The target was the BIG2 domain of the minor capsid protein of Enterobacteria phage T3: TGVTLSQKTMTLVEGASRALTGTVQPSDANQSLSWSSSAEDVAVWEAGKVVAKGVGTADITATTSNG

The starting design was a 94-residue minibinder: SNNKLRVFILDPNNPAAEEILKMMQKADDKINKIDGLDDKSLKKIFKILDDLLKELKKEAKKGGKDAEKLLKIVQKAIDDIKEILKEQKAAQNS

This is the structural model for those sequences.
């Protein structure tokens, strides 16, 4: 199985947000995803969006949920 | 695997941020339309990033110290994006 995000790169100003979705391959696999951020004080994924918290860089990662 | 997004957050109080944001988001849109991470795709993405950096350098010359400060940060972000994409390609091939 694999995970593909709707974007590879994203640029925002602090205070903005933008949609980010993920898709599990194959399409008939469980579509549940866990989301993590390398720097939660910079950006997080919440409710379908990347939310810009502070100036800097962060990696947003989606992984399959095994539960 | 394309499971990671690199996000860069700019300071909205830097007077150069609005124009630089537009330029970076335009490049993001082009990059994000390229499917896959094979050699051909990465060559296209890296060209987009190189062209972006050239345009950002022109903008920084017009914008003075605030624009040059933001350019240094953005140049590092561009180098980081290239490295992340190389790592993701390597992970697909292993």

The binder's first strand lay between two stretches of the target, making backbone hydrogen bonds with K8 to E14 on one side and G56 to A62 on the other. Binder L5 reached target M10, L20 and I60, while binder I9 nestled among target L12, V42 and A52. The binder's first helix covered target Q7 to V13. All structures and binding changes described here are a computational model's predictions, not observations. Each variant was built on the current lead, the best design up to that point.

Computationally, the binder carrying L5A bound comparably to the starting design, which remained the lead. Leucine had touched target Q7 through M10, L20 and I60. Alanine reached only L20 but kept the backbone bond to I60, so strand pairing may have been enough in this setting.

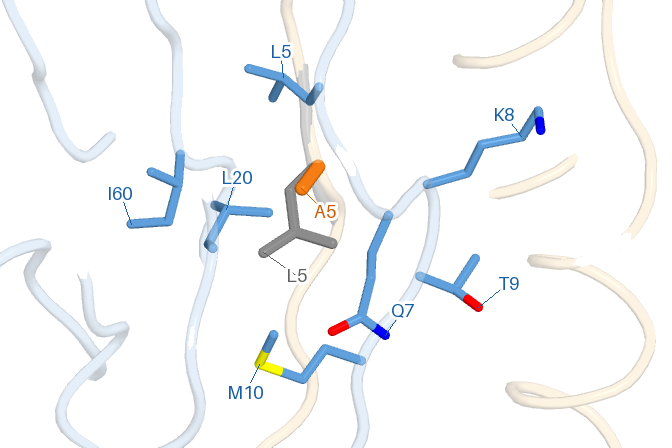
Binder swap L5A, with the old side chain gray, the new one orange, and target residues including M10, L20 and I60 blue. Dashes in these pictures mark polar contacts in a single prediction; the text follows the consensus of the predictions, so the two can differ.

The predicted interaction of the L10F variant lost strength against the current lead. Phenylalanine preserved the backbone bonds to target L12 and E14 but gave up leucine's contact with target T11. Binder D11 and P12 also lost touch with target V55 and V13, respectively, suggesting that the ring unsettled the adjoining loop in this design.

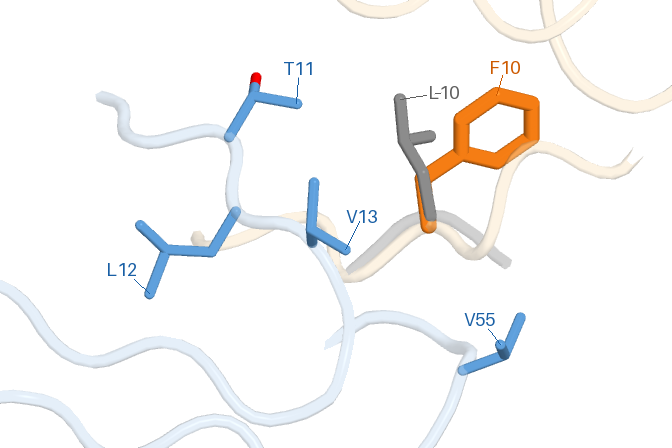
Binder swap L10F beside target T11, L12, V13 and V55.

N2H/K4R/L5A appeared detrimental to modelled binding. Histidine lay against target T61 and T63, and asparagine's backbone bonds to target V3 and L5 disappeared. Arginine met target D59 and T61 where lysine had only grazed the surface, while alanine again shed most of leucine's contacts. No single swap could be blamed.

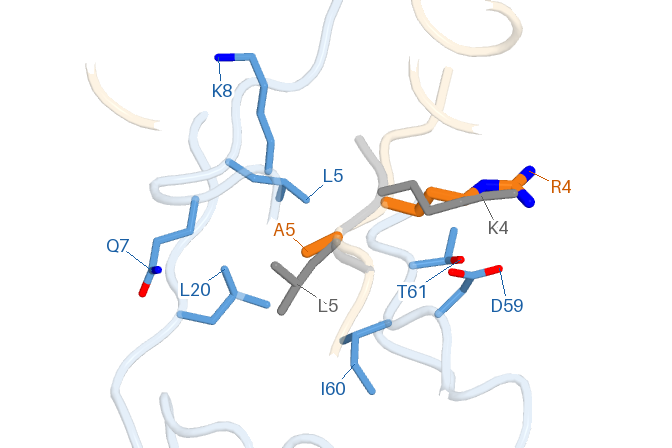
Binder swaps K4R and L5A near target L20, D59, I60 and T61.

The K4R/I9T variant's predicted affinity seemed slightly higher than the current lead's, and both swaps were carried forward. Arginine formed a salt bridge with target D59 that lysine had not made. The smaller, more polar threonine retained target A52 and the backbone bond to target G56, but lost isoleucine's other contacts. The salt bridge was a plausible benefit, although neither swap was tested alone.

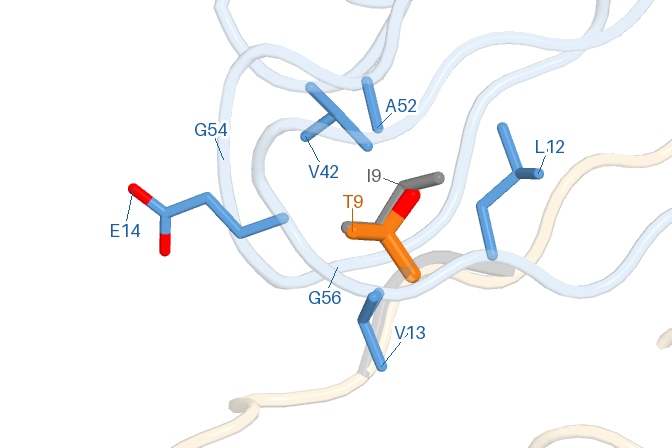
Binder swap I9T among target L12, E14, V42, A52 and G56.

In the calculations, the binder carrying N2H/L5A/F8H bound less favorably than the current lead. Binder H2 again moved to target T61 and T63, and A5 kept little of leucine's reach. At position 8, histidine replaced phenylalanine's packing against target T57 with a hydrogen bond and also touched target T11, without rescuing the combination.

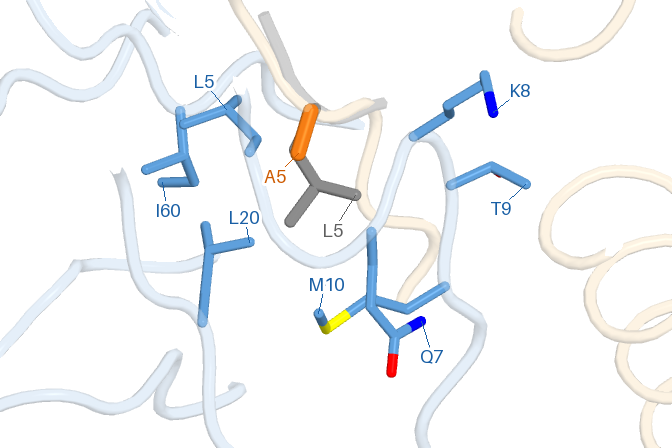
Binder swap L5A with target Q7 through M10, L20 and I60.

The modelled interaction of the N2H/L5A variant was weaker than the current lead's. Both positions changed contacts as before, and binder N3 lost a hydrogen bond to the backbone of target A62. With binder F8 left intact, this showed that a loss did not require F8H.

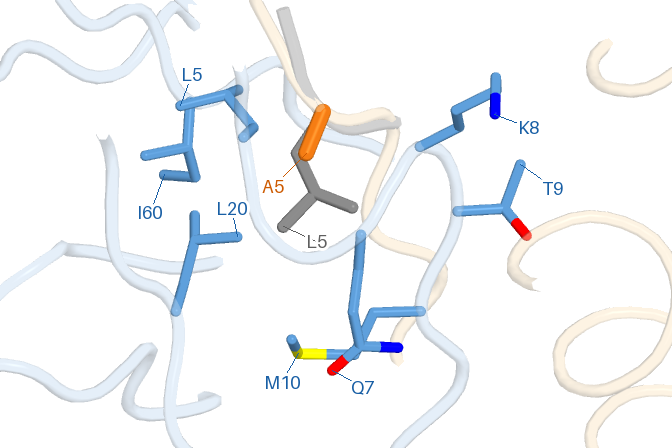
Binder swap L5A facing target K8, M10, L20 and I60.

L5A, now alone on the K4R/I9T background, appeared harmful to predicted binding. Alanine again kept only target L20 and the backbone bond to target I60. Because the starting design had tolerated this swap, leucine's nonpolar bulk may have mattered more once binder position 9 was smaller.

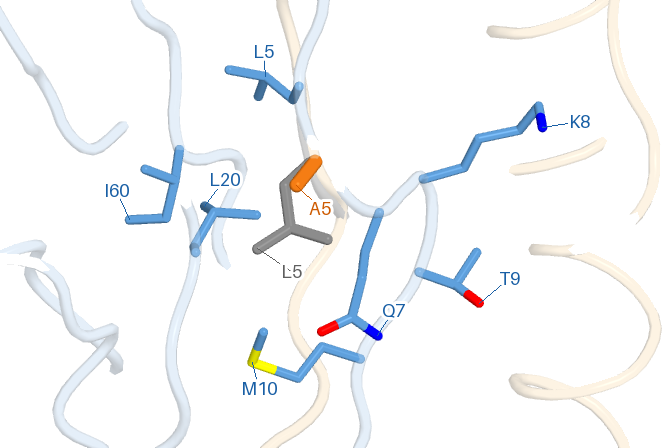
Binder swap L5A amid target Q7, K8, T9, M10, L20 and I60.

The computed affinity of the N2H/M24F/G36V variant seemed slightly higher, making it the current lead. Histidine traded the backbone bonds to target V3 and L5 for contact with T61 and T63, while binder S1 gained hydrogen bonds to target T1 and T64. Phenylalanine rested on target T11 as methionine had, and valine made no lasting target contact where glycine had brushed target K8. Credit could not be divided, but N2H, previously always paired with L5A, was evidently compatible with a gain.

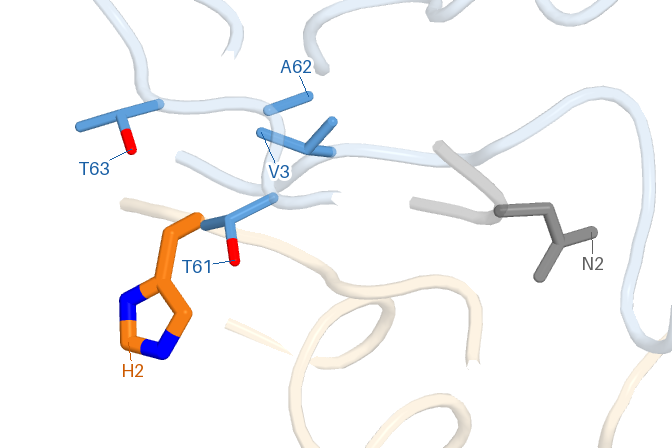
Binder swap N2H near target V3, T61, A62 and T63, with the old binder overlaid on the new pose.

Computationally, the binder carrying H2Y bound more favorably than the current lead and replaced it. Tyrosine touched the same target residues as histidine, T61 and T63. Its larger ring probably covered these threonines better, since their methyl groups offer nonpolar surface on the face of a strand. Contacts also shifted around binder T9, but tyrosine was the only swap.

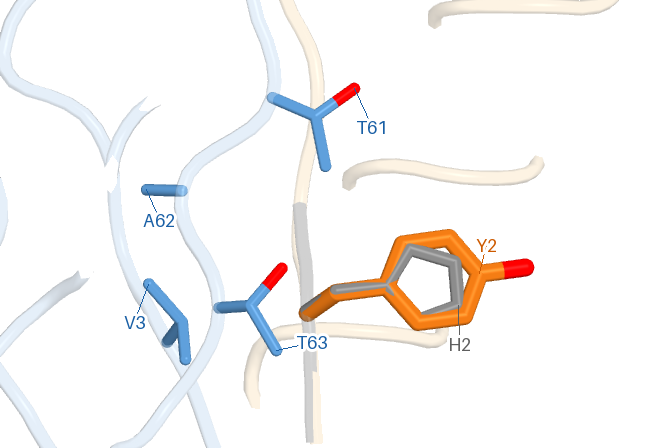
Binder swap H2Y with target V3, T61, A62 and T63.

The predicted interaction of the T9Q/L21Y/N32H variant lost a great deal of strength against the current lead. Glutamine and tyrosine added hydrogen bonds to the target backbone, including at E14 and V13, respectively. However, histidine lost asparagine's bonds to the backbone of target K8 and T9, and binder L10 no longer paired with target L12 and E14. The larger side chains may have pried that end of the strand loose.

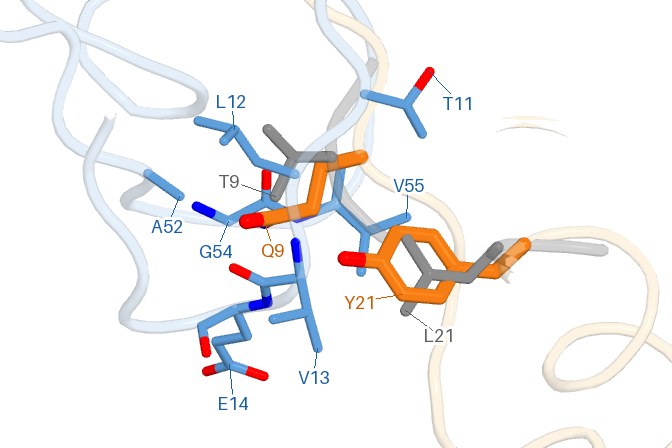
Binder swaps T9Q and L21Y around target T11 through E14, G54 and V55.

L10F/I34V appeared beneficial to modelled binding, and both swaps joined the current lead. Here leucine had lacked contact with target T11, and phenylalanine supplied it while preserving the strand pairing. Valine kept isoleucine's backbone hydrogen bond to target K8. Since L10F alone had hurt the starting design, either the changed background or I34V could have made the difference.

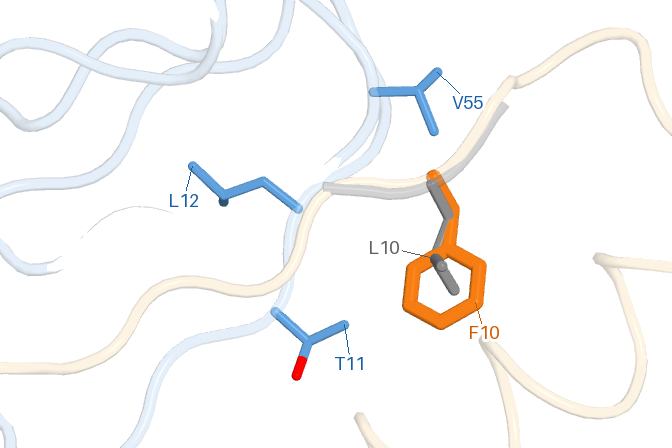
Binder swap L10F next to target T11, L12 and V55.

The L5A/F8H/L21V variant's predicted affinity was far lower than the current lead's. Alanine lost leucine's contacts with target K8, T9 and M10. Histidine kept phenylalanine's partners, and valine touched target T11 as well as the V13 that leucine had reached. Lost packing at binder position 5 probably contributed, but the contacts did not explain the size of the drop.

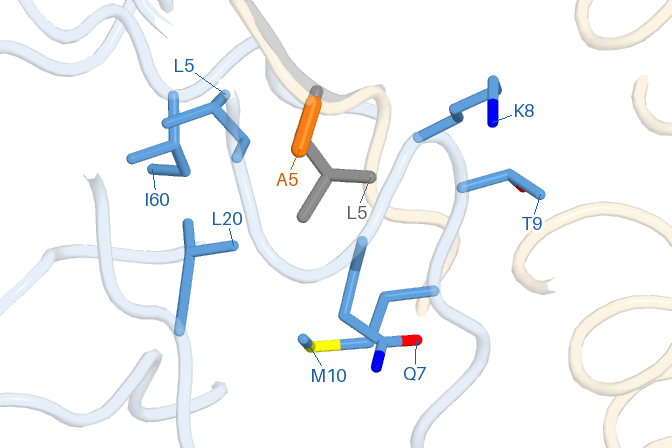
Binder swap L5A alongside target K8, T9, M10 and L20.

In the model, the binder carrying L5A/T9I/L21A bound comparably to the current lead, which stayed in place. Binder A5 lost the same contacts, and A21 scarcely reached target V13, but isoleucine added target L12, E14, G54 and V55 to the surface covered by threonine. Fuller packing at position 9 may have offset the alanines. Both neutral results with L5A had isoleucine there, although it had not protected N2H/K4R/L5A.

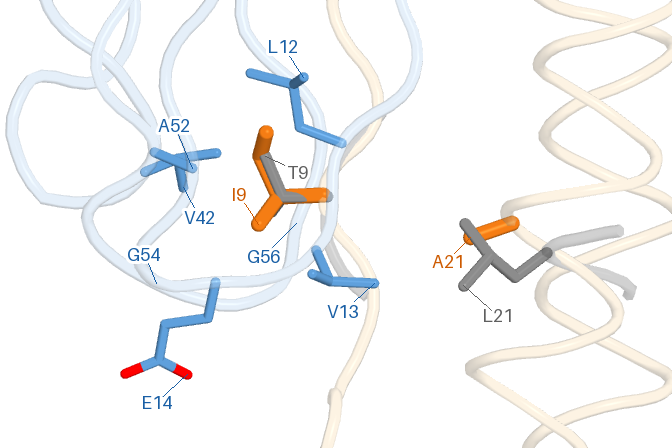
Binder swaps T9I and L21A near target L12, V13, E14, V42 and A52.

The computed interaction of the R6S/F8L/D28T variant was far weaker than the current lead's. Serine made backbone bonds with target K8 and M10 but lost arginine's salt bridge to target D59. Leucine lost phenylalanine's contact with target T57, and threonine lost aspartate's hydrogen bonds to target T9 and T11. Any of these losses could have mattered, and their shares could not be separated.

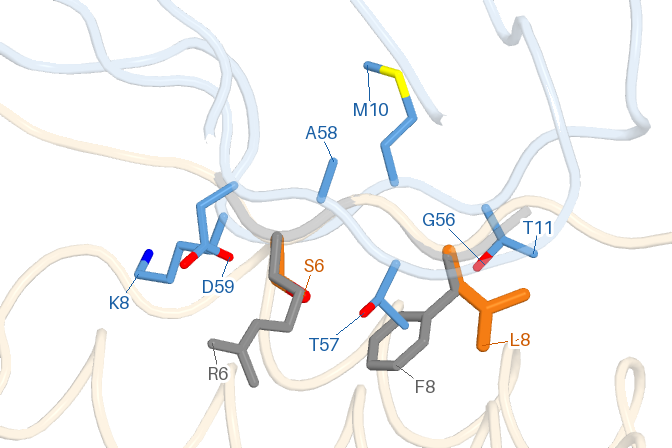
Binder swaps R6S and F8L with target K8, M10, T57 and D59.

The best design overall carried N2Y/K4R/I9T/L10F/M24F/I34V/G36V: SYNRLRVFTFDPNNPAAEEILKMFQKADDKINKVDVLDDKSLKKIFKILDDLLKELKKEAKKGGKDAEKLLKIVQKAIDDIKEILKEQKAAQNS

It was predicted to bind far better than the starting design, and its interface was modelled with confidence.

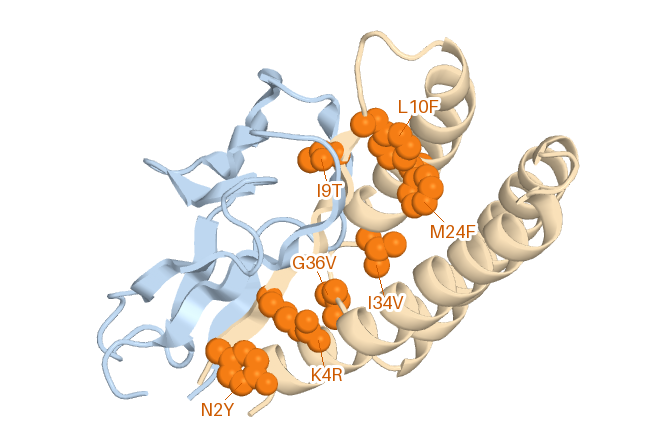
The final complex, with the target pale blue, the binder pale orange, and side chains that differ from the start as orange spheres.

For this target, the predictions favored a binder strand paired along both edges, with an aromatic side chain at position 2 over target T61 and T63. Tyrosine there was the only gain traced to a single swap. They also favored leucine at position 5 against target M10 and L20. With less certainty, because the swaps came in groups, they favored arginines at 4 and 6 beside target D59, phenylalanine at 8 against target T57, and threonine or isoleucine at 9 near target V42 and A52. On the binder's helix, the preferred designs kept D28 and N32, short polar side chains that hydrogen-bonded along target Q7 to T11.

Phenylalanine at position 10 depended on its setting. The predictions argued against shrinking position 5, especially with threonine at 9, against enlarging 9, 21 and 32 together at the cost of backbone pairing, and against stripping the contacts of 6, 8 and 28 at once.